# Designing a minibinder against peroxiredoxin Q

A cysteine at the start of a helix marks this site on chloroplastic peroxiredoxin Q from Populus jackii. Around it lie loops bearing acidic and hydrophobic side chains. The binder has 81 residues, with three helices and a trailing loop. All structures and binding effects here are computed, and none is measured.

Target sequence: SSSVKNTIFAKVNKGQAPPSFTLKDQDGKTLSLSKFKGKPVVVYFYPADETPGCTKQACAFRDSYEKFKKAGAEVVGISGDDPSSHKAFAKKYRLPFTLLSDEGNKIRKEWGVPADLFGTLPGRQTYVLDKKGVVQLIYNNQFQPEKHIDETLKLLQSL

Starting binder sequence: NKKLRKEIRKARIVERVLREIRRNGFPKKTRKKIKKIFKDAYDKYKEELGEELEMMIEEFWAHLMRKYGGGDYDYDFDFDN

Folding the sequences together gives this model.
């Protein structure tokens, strides 16, 4: 019975380092979460490329990207879409930040990102990690996607 | 409880739509029914729920089209038609 069992994924909480990952970016190159040690990073999980809410959120991050850079922060978006979808999305909307492919939604499940609409819609949740890789903010808001930018900048400016 | 009423209304809209899909799949006839459910809900609740309801409908429609639309990638929902 112990040779096969379901793994219960621990929810990521403020004050903890999240489980690490290595995922492909929009160019097909691998990127590990550990790459961001030494600077703050905004890791935002979104439902899918090119939906109206996801587009609004990505464009809001793009439009404030200089503020994130001034705060010393990296911005990384994660969805279950593959690298070619992410590349098209980033090109179409001129997104200057990294999009990572969480195919099969494994990482969002490990981090405990809640789904919405009775489980039919992947959740929209954003984490801010400090330079030591420790979670300082977890923000969930599915239908007001632009608020993720406001909340993450507010946190980063207080660090 | 104003916040709770808003959540119940959103949940009922989503439940109605999911029920249509469960019963009928997602052929053009069902898509038309779902669009009517969304338009009716928007007209009824837009003053109370505002832009949040609009975004919910747009996101949910886009999700349904991605999941069930059979390669039809028209994600835009037209509240006026």
């Amino acid at each position: 019975s112990s040779s096969v069992k379901n793994t219960i994924f621990a929810k990521v909480n403020k004050g903890q380092a999240p489980p690490s990952f290595t995922l492909k970016d929009q160019d097909g190159k691998t990127l590990s979460l550990s790459k961001f040690k030494g600077k703050p990073v905004v890791v935002y999980f979104y439902p899918a490329d090119e939906t109206p809410g996801c587009t609004k959120q990505a464009c809001a991050f793009r439009d404030s990207y200089e503020k994130f850079k001034k705060a010393g922060a990296e911005v990384v978006g994660i969805s279950g879409d593959d690298p070619s979808s992410h590349k098209a999305f980033a090109k179409k909307y001129r997104l200057p930040f990294t999009l990572l492919s969480d195919e099969g939604n494994k990482i969002r499940k490990e981090w405990g990102v809640p789904a919405d609409l009775f489980g039919t819609l992947p959740g929209r949740q954003t984490y801010v990690l400090d330079k030591k890789g420790v979670v300082q903010l977890i923000y969930n808001n599915q239908f007001q996607p632009e608020k993720h930018i406001d909340e993450t900048l507010k946190l980063l400016q207080s660090l | 409880n104003k916040k709770l009423r808003k959540e119940i209304r959103k949940a009922r809209i989503v439940e109605r739509v999911l029920r249509e899909i469960r019963r009928n799949g997602f052929p053009k006839k069902t898509r038309k029914k779902i669009k009517k459910i969304f338009k009716d809900a928007y007209d009824k609740y837009k003053e109370e729920l505002g832009e949040e309801l609009e975004m919910m409908i747009e996101e949910f429609w886009a999700h349904l089209m991605r999941k069930y639309g059979g390669g039809d990638y028209d994600y835009d929902f037209d509240f006026d038609n």

Each candidate is made from, and compared with, the current lead, which is initially the starting binder. Mutations are always in the binder.

## Ala62Tyr

Problem: Would you expect Ala62Tyr, in helix 3, to destabilise the complex?

Solution: No, stability likely stays the same. Alanine touches the target's Thr51, and tyrosine also reaches Glu50 and Pro52. There seems to be room for a ring, but the extra contact brings no clear gain, so alanine stays.

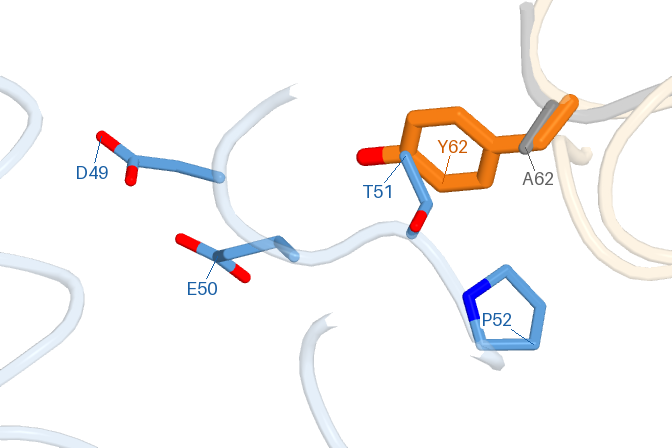
Ala62Tyr beside Asp49, Glu50, Thr51 and Pro52, with the old side chain gray, the new one orange and target residues blue. Here and below, any dashes link polar atoms that lie close in one sampled model; some don't hold up in repeat predictions, and the text doesn't count them.

## Ala11Tyr

Problem: Give a verdict on Ala11Tyr, in helix 1: tighter, looser or the same binding?

Solution: Tighter, as predicted. Alanine meets only the target's Phe118, whereas tyrosine also lies against Leu117 and hydrogen-bonds to Asp116. A ring with a polar tip plausibly suits this loop, where hydrophobic residues adjoin an acid. This candidate becomes the current lead.

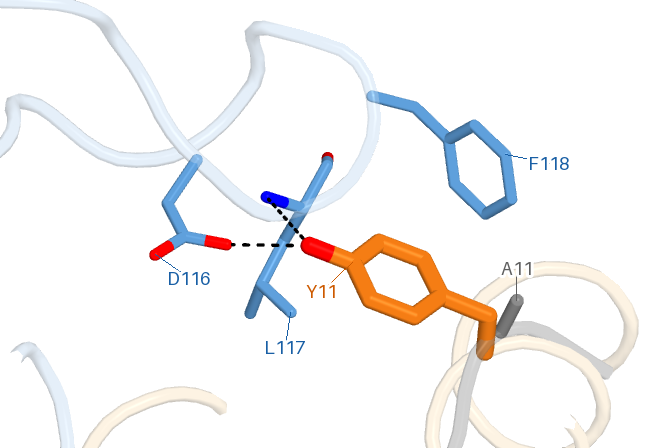
Ala11Tyr with target Asp116, Leu117 and Phe118.

## Phe60Gln

Problem: What is the likely effect of Phe60Gln, in helix 3?

Solution: Likely a large loss in binding. Phenylalanine rests on the target's Leu117. Glutamine instead touches Leu121 and hydrogen-bonds to Asp116 and Thr120, while the binder's Tyr11 and Val14 also lose Leu117. The new hydrogen bonds apparently cannot replace that hydrophobic cluster.

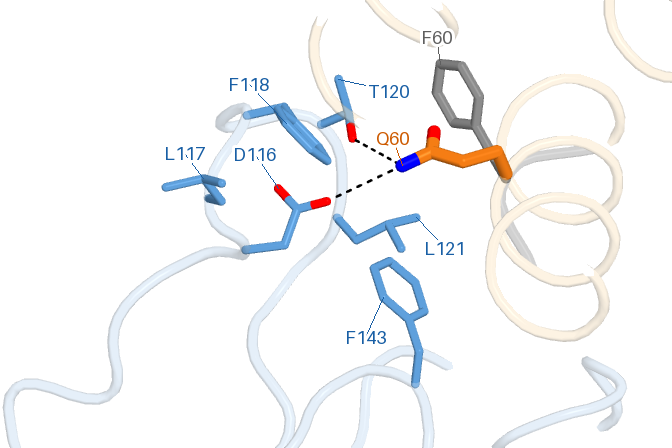
Phe60Gln with target Asp116, Leu117, Phe118, Thr120, Leu121 and Phe143.

## Arg12Ile

Problem: Does Arg12Ile, in helix 1, compromise binding relative to the current lead?

Solution: No, predicted binding roughly matches it. Neither side chain holds a steady contact with the target, and shifts elsewhere have little net effect. Arginine stays.

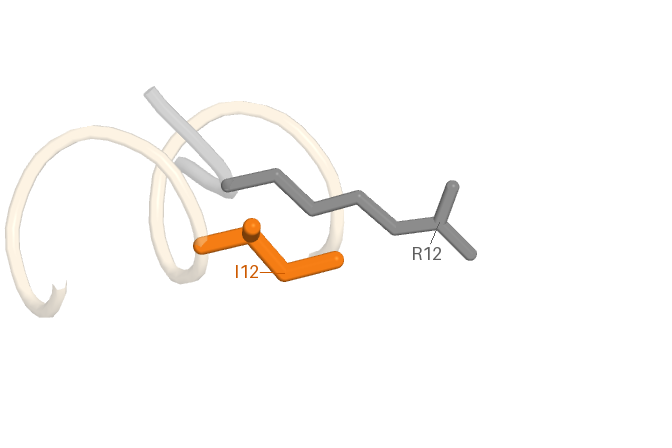
Arg12Ile, with no target residue close enough to draw.

## Arg16Lys

Problem: Does Arg16Lys, in helix 1, disrupt association with the target?

Solution: No, modelled association is essentially unaffected. The charge is preserved, and neither residue engages the target. The mutation is not kept.

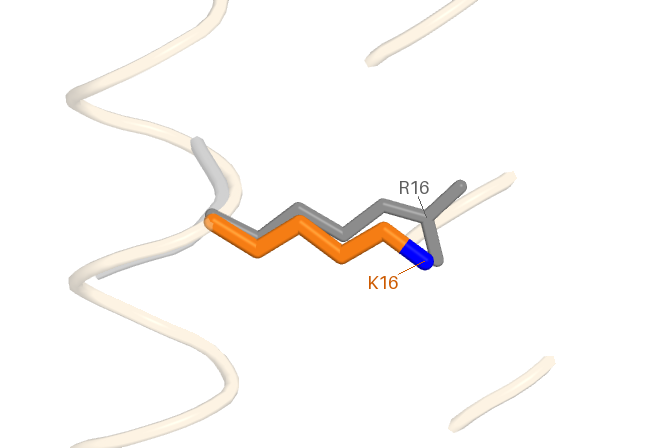
Arg16Lys, with no target residue in range.

## Lys44Glu

Problem: For binding, is Lys44Glu, in helix 2, an upgrade or a downgrade?

Solution: Neither; the prediction is a sideways move. The position makes no lasting target contact, which probably explains why even a charge reversal is tolerated. Lysine stays.

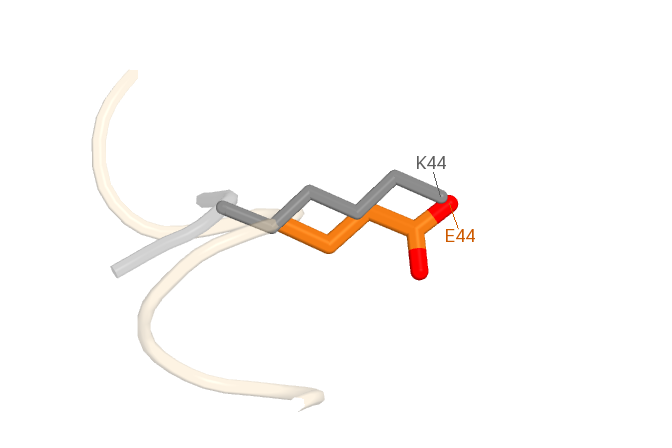
Lys44Glu, too far from the target for any of its residues to appear.

## Tyr75Phe

Problem: Would you expect Tyr75Phe, in the trailing loop, to destabilise the complex?

Solution: No, stability is likely unchanged. Tyrosine leans on the target's Glu50, while phenylalanine only grazes Asp49, Glu50 and Pro52. The hydroxyl seems dispensable, but removing it gains nothing, so tyrosine stays.

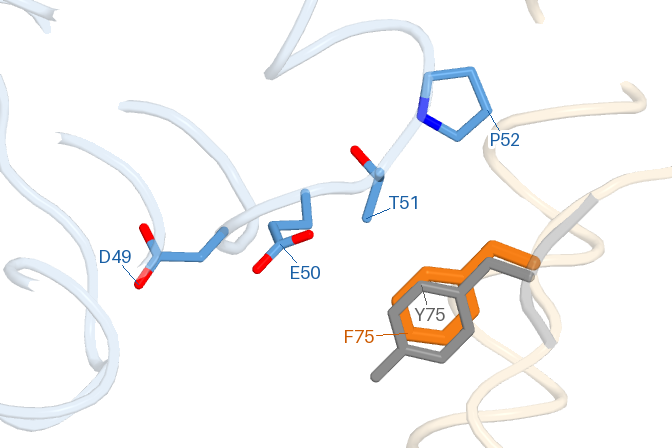
Tyr75Phe with target Asp49, Glu50, Thr51 and Pro52.

## Ala62Glu

Problem: Is binding tighter, looser or the same with Ala62Glu, in helix 3?

Solution: Much looser, by prediction. Glutamate still touches the target's Thr51, but the binder's Arg66 loses its contact with Ala48 and its salt bridge to Asp81. Since tyrosine fits here, size is an unlikely cause. More probably, negative charge is unwelcome near the target's Asp49 and Glu50.

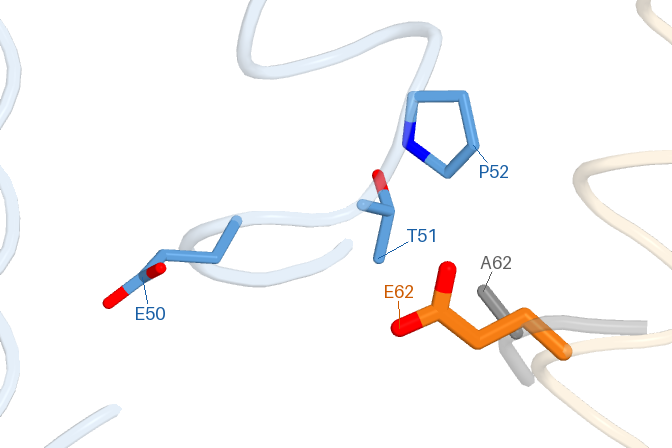
Ala62Glu with target Glu50, Thr51 and Pro52.

## Leu49Met

Problem: What is the likely effect of Leu49Met, in helix 2?

Solution: Likely no real change in binding. One hydrophobic side chain replaces another, and neither has a steady hold on the target. Leucine stays.

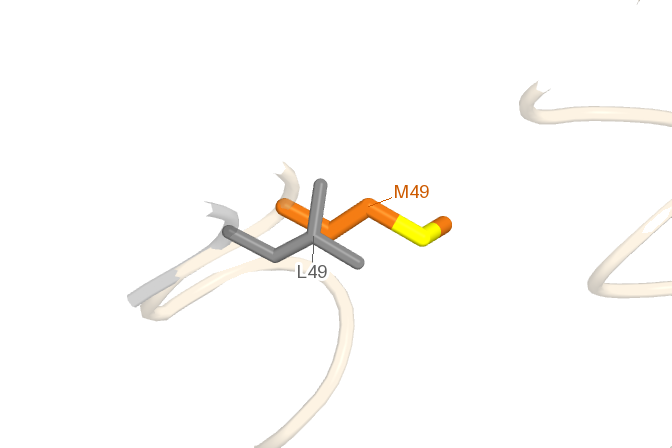
Leu49Met, with no target residue near enough to show.

## Glu59Tyr

Problem: Does Glu59Tyr, in helix 3, compromise binding relative to the current lead?

Solution: Yes, it is predicted to. Glutamate hydrogen-bonds to the target's Thr51 and the backbone of Gly53 and Cys54, and forms a salt bridge with Arg124. Tyrosine lies against Gly53, Phe143 and Pro145 but makes none of those bonds. Backbone amides at a helix start, next to an arginine, form a natural anion pocket, which a neutral ring probably cannot satisfy.

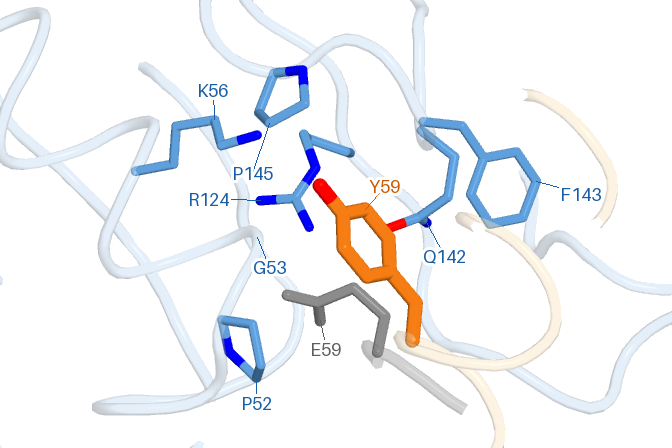
Glu59Tyr with target Pro52, Gly53, Lys56, Arg124, Gln142, Phe143 and Pro145.

## Tyr11Val

Problem: Does Tyr11Val, in helix 1, disrupt association with the target?

Solution: Yes, modelled association weakens. Valine keeps the target's Phe118 but gives up Leu117 and the hydrogen bond to Asp116. It is probably too short to cover the loop as tyrosine does.

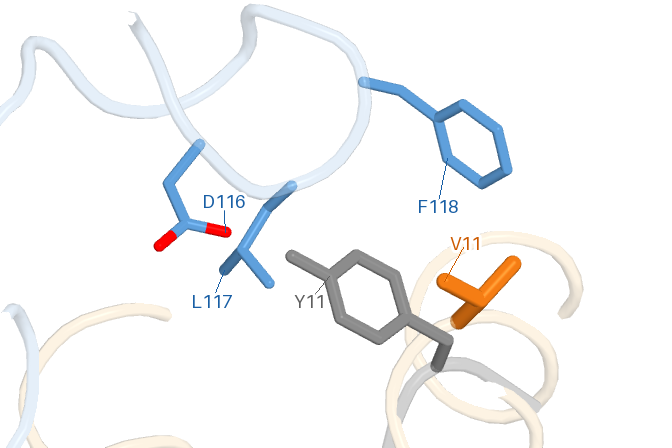
Tyr11Val with target Asp116, Leu117 and Phe118.

## Arg66Lys

Problem: For binding, is Arg66Lys, in helix 3, an upgrade or a downgrade?

Solution: Neither, in the prediction. Arginine touches the target's Ala48 and pairs with Asp81, whereas lysine hydrogen-bonds to the Asp49 backbone. That particular salt bridge thus seems replaceable, at least with another positive side chain beside this acidic patch. Arginine stays.

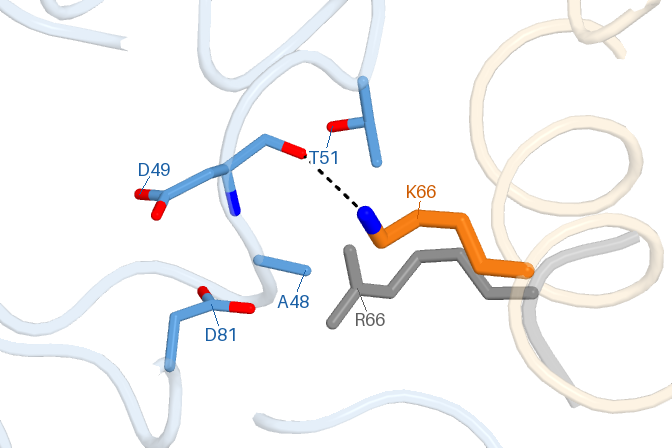
Arg66Lys with target Ala48, Asp49, Thr51 and Asp81.

## Tyr11Ile

Problem: Would you expect Tyr11Ile, in helix 1, to destabilise the complex?

Solution: Yes, the complex is likely destabilised. Like valine, isoleucine reaches only the target's Phe118, missing Leu117 and Asp116. Hydrophobicity alone seems insufficient, though these candidates do not separate the value of tyrosine's ring from that of its hydroxyl.

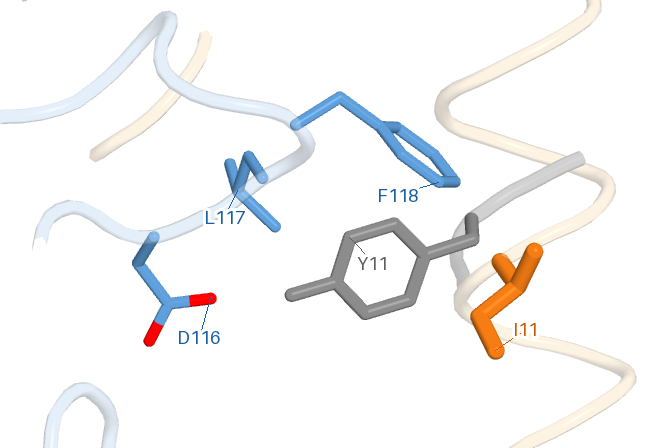
Tyr11Ile with target Asp116, Leu117 and Phe118.

## Glu59Ala

Problem: Give a verdict on Glu59Ala, in helix 3: tighter, looser or the same binding?

Solution: Far looser, as computed. Alanine retains only a contact with the target's Phe143, and the bonds to Thr51, Gly53, Cys54 and Arg124 vanish. Both replacements here point to the importance of the carboxylate; tyrosine may suffer less because it offers some packing in return.

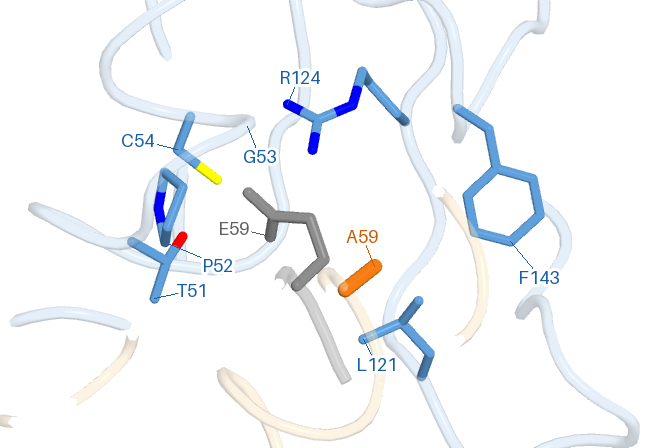
Glu59Ala with target Thr51, Pro52, Gly53, Cys54, Leu121, Arg124 and Phe143.

## Tyr75Leu

Problem: What is the likely effect of Tyr75Leu, in the trailing loop?

Solution: Likely no real change in binding. Leucine merely brushes the target's Glu50, where tyrosine rests more fully. With both ring and hydroxyl dispensable, this contact appears peripheral. The current lead stands.

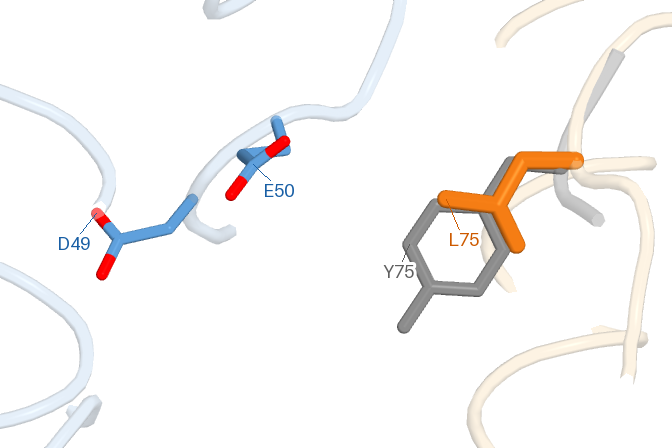
Tyr75Leu with target Asp49 and Glu50.

## Ala62His

Problem: Does Ala62His, in helix 3, compromise binding relative to the current lead?

Solution: No, it is predicted to bind about as well. Histidine keeps alanine's contact with the target's Thr51 and adds Pro52. Another ring is tolerated, supporting the idea that glutamate's problem is its charge. Alanine stays.

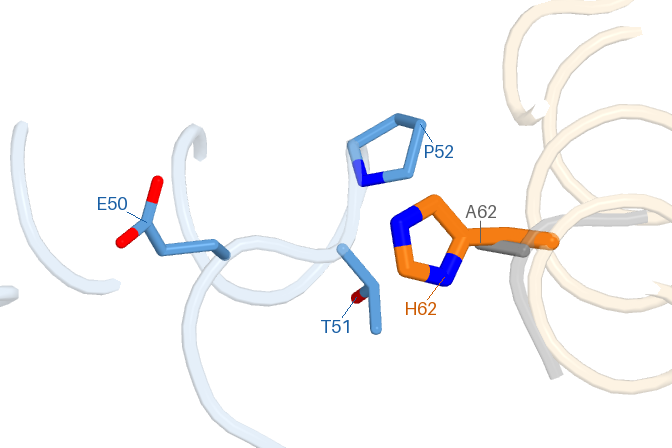
Ala62His with target Glu50, Thr51 and Pro52.

## Met55Ser

Problem: Does Met55Ser, in helix 3, disrupt association with the target?

Solution: Yes, severely, in the model. Methionine spans the target's Gly53, Phe143 and Pro145. Serine touches only Phe143, adding a hydrogen bond to its backbone. A short polar side chain probably leaves too much of this nonpolar surface uncovered.

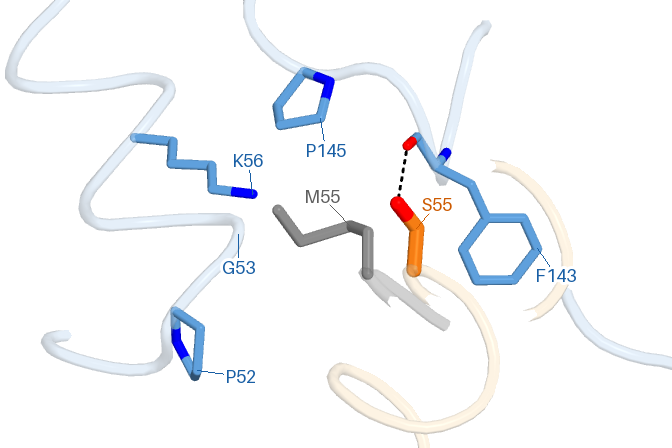
Met55Ser with target Pro52, Gly53, Lys56, Phe143 and Pro145.

## Phe38Leu

Problem: For binding, is Phe38Leu, in helix 2, an upgrade or a downgrade?

Solution: A predicted upgrade. Neither residue contacts the target steadily. In helix 1, Lys10 gains a contact with the target's Phe118, while Tyr11 loses Leu117, Glu15 loses Phe118 and Leu18 loses Thr120. These shifts do not explain the gain, though altered packing within the binder might. This candidate becomes the current lead.

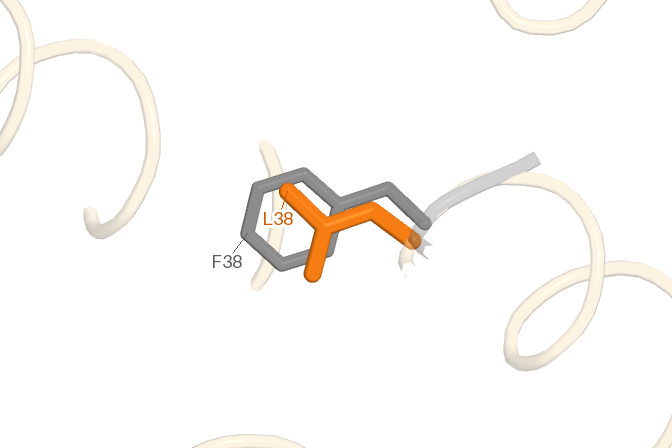
Phe38Leu, with no target residue close enough to draw.

## Leu64Asn

Problem: Would you expect Leu64Asn, in helix 3, to destabilise the complex?

Solution: Yes, it is likely destabilised. Neither residue has a steady target contact, and the small shifts elsewhere offer no clear explanation. Asparagine is polar and a poor helix former, so it may unsettle the helix that carries most of the interface. Leucine stays.

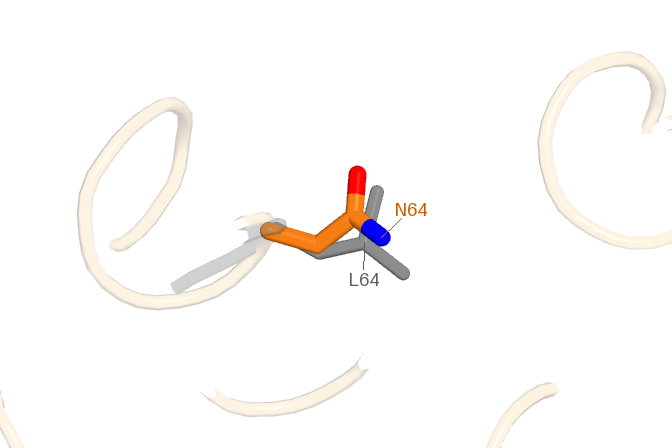
Leu64Asn, with no target residue in range.

## The resulting design

The best candidate overall is Ala11Tyr/Phe38Leu. It is predicted to bind far better than the starting binder, and its interface is modelled with confidence.

Final binder sequence: NKKLRKEIRKYRIVERVLREIRRNGFPKKTRKKIKKILKDAYDKYKEELGEELEMMIEEFWAHLMRKYGGGDYDYDFDFDN

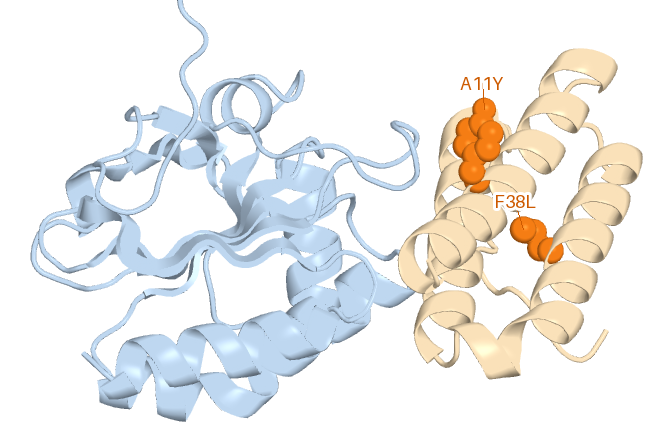
The whole final complex, with the target pale blue, the binder pale orange and side chains that differ from the start as orange spheres.

## What this target wants from a binder

The predictions favor an interface carried by helix 3, with Glu59 anchored among the target's Thr51, Gly53 and Arg124, beside Cys54. They favor substantial hydrophobic side chains on either side: Met55 over the target's Phe143 and Pro145, and Phe60 on Leu117. The binder's Met56 and His63 also line the interface but are untested.

In helix 1, tyrosine at position 11 is favored over alanine, valine and isoleucine. Its contact with the target's Phe118 persists in the final model, whereas those with Asp116 and Leu117 do not, so the source of its advantage is uncertain. Away from the interface, leucine is preferred to phenylalanine at position 38 and to asparagine at 64.

Binder position 62 accepts alanine, tyrosine or histidine, position 66 takes arginine or lysine, and position 75 is permissive. The predictions argue against removing the carboxylate at 59, placing one at 62, or trading hydrophobic packing at 55 and 60 for hydrogen bonds.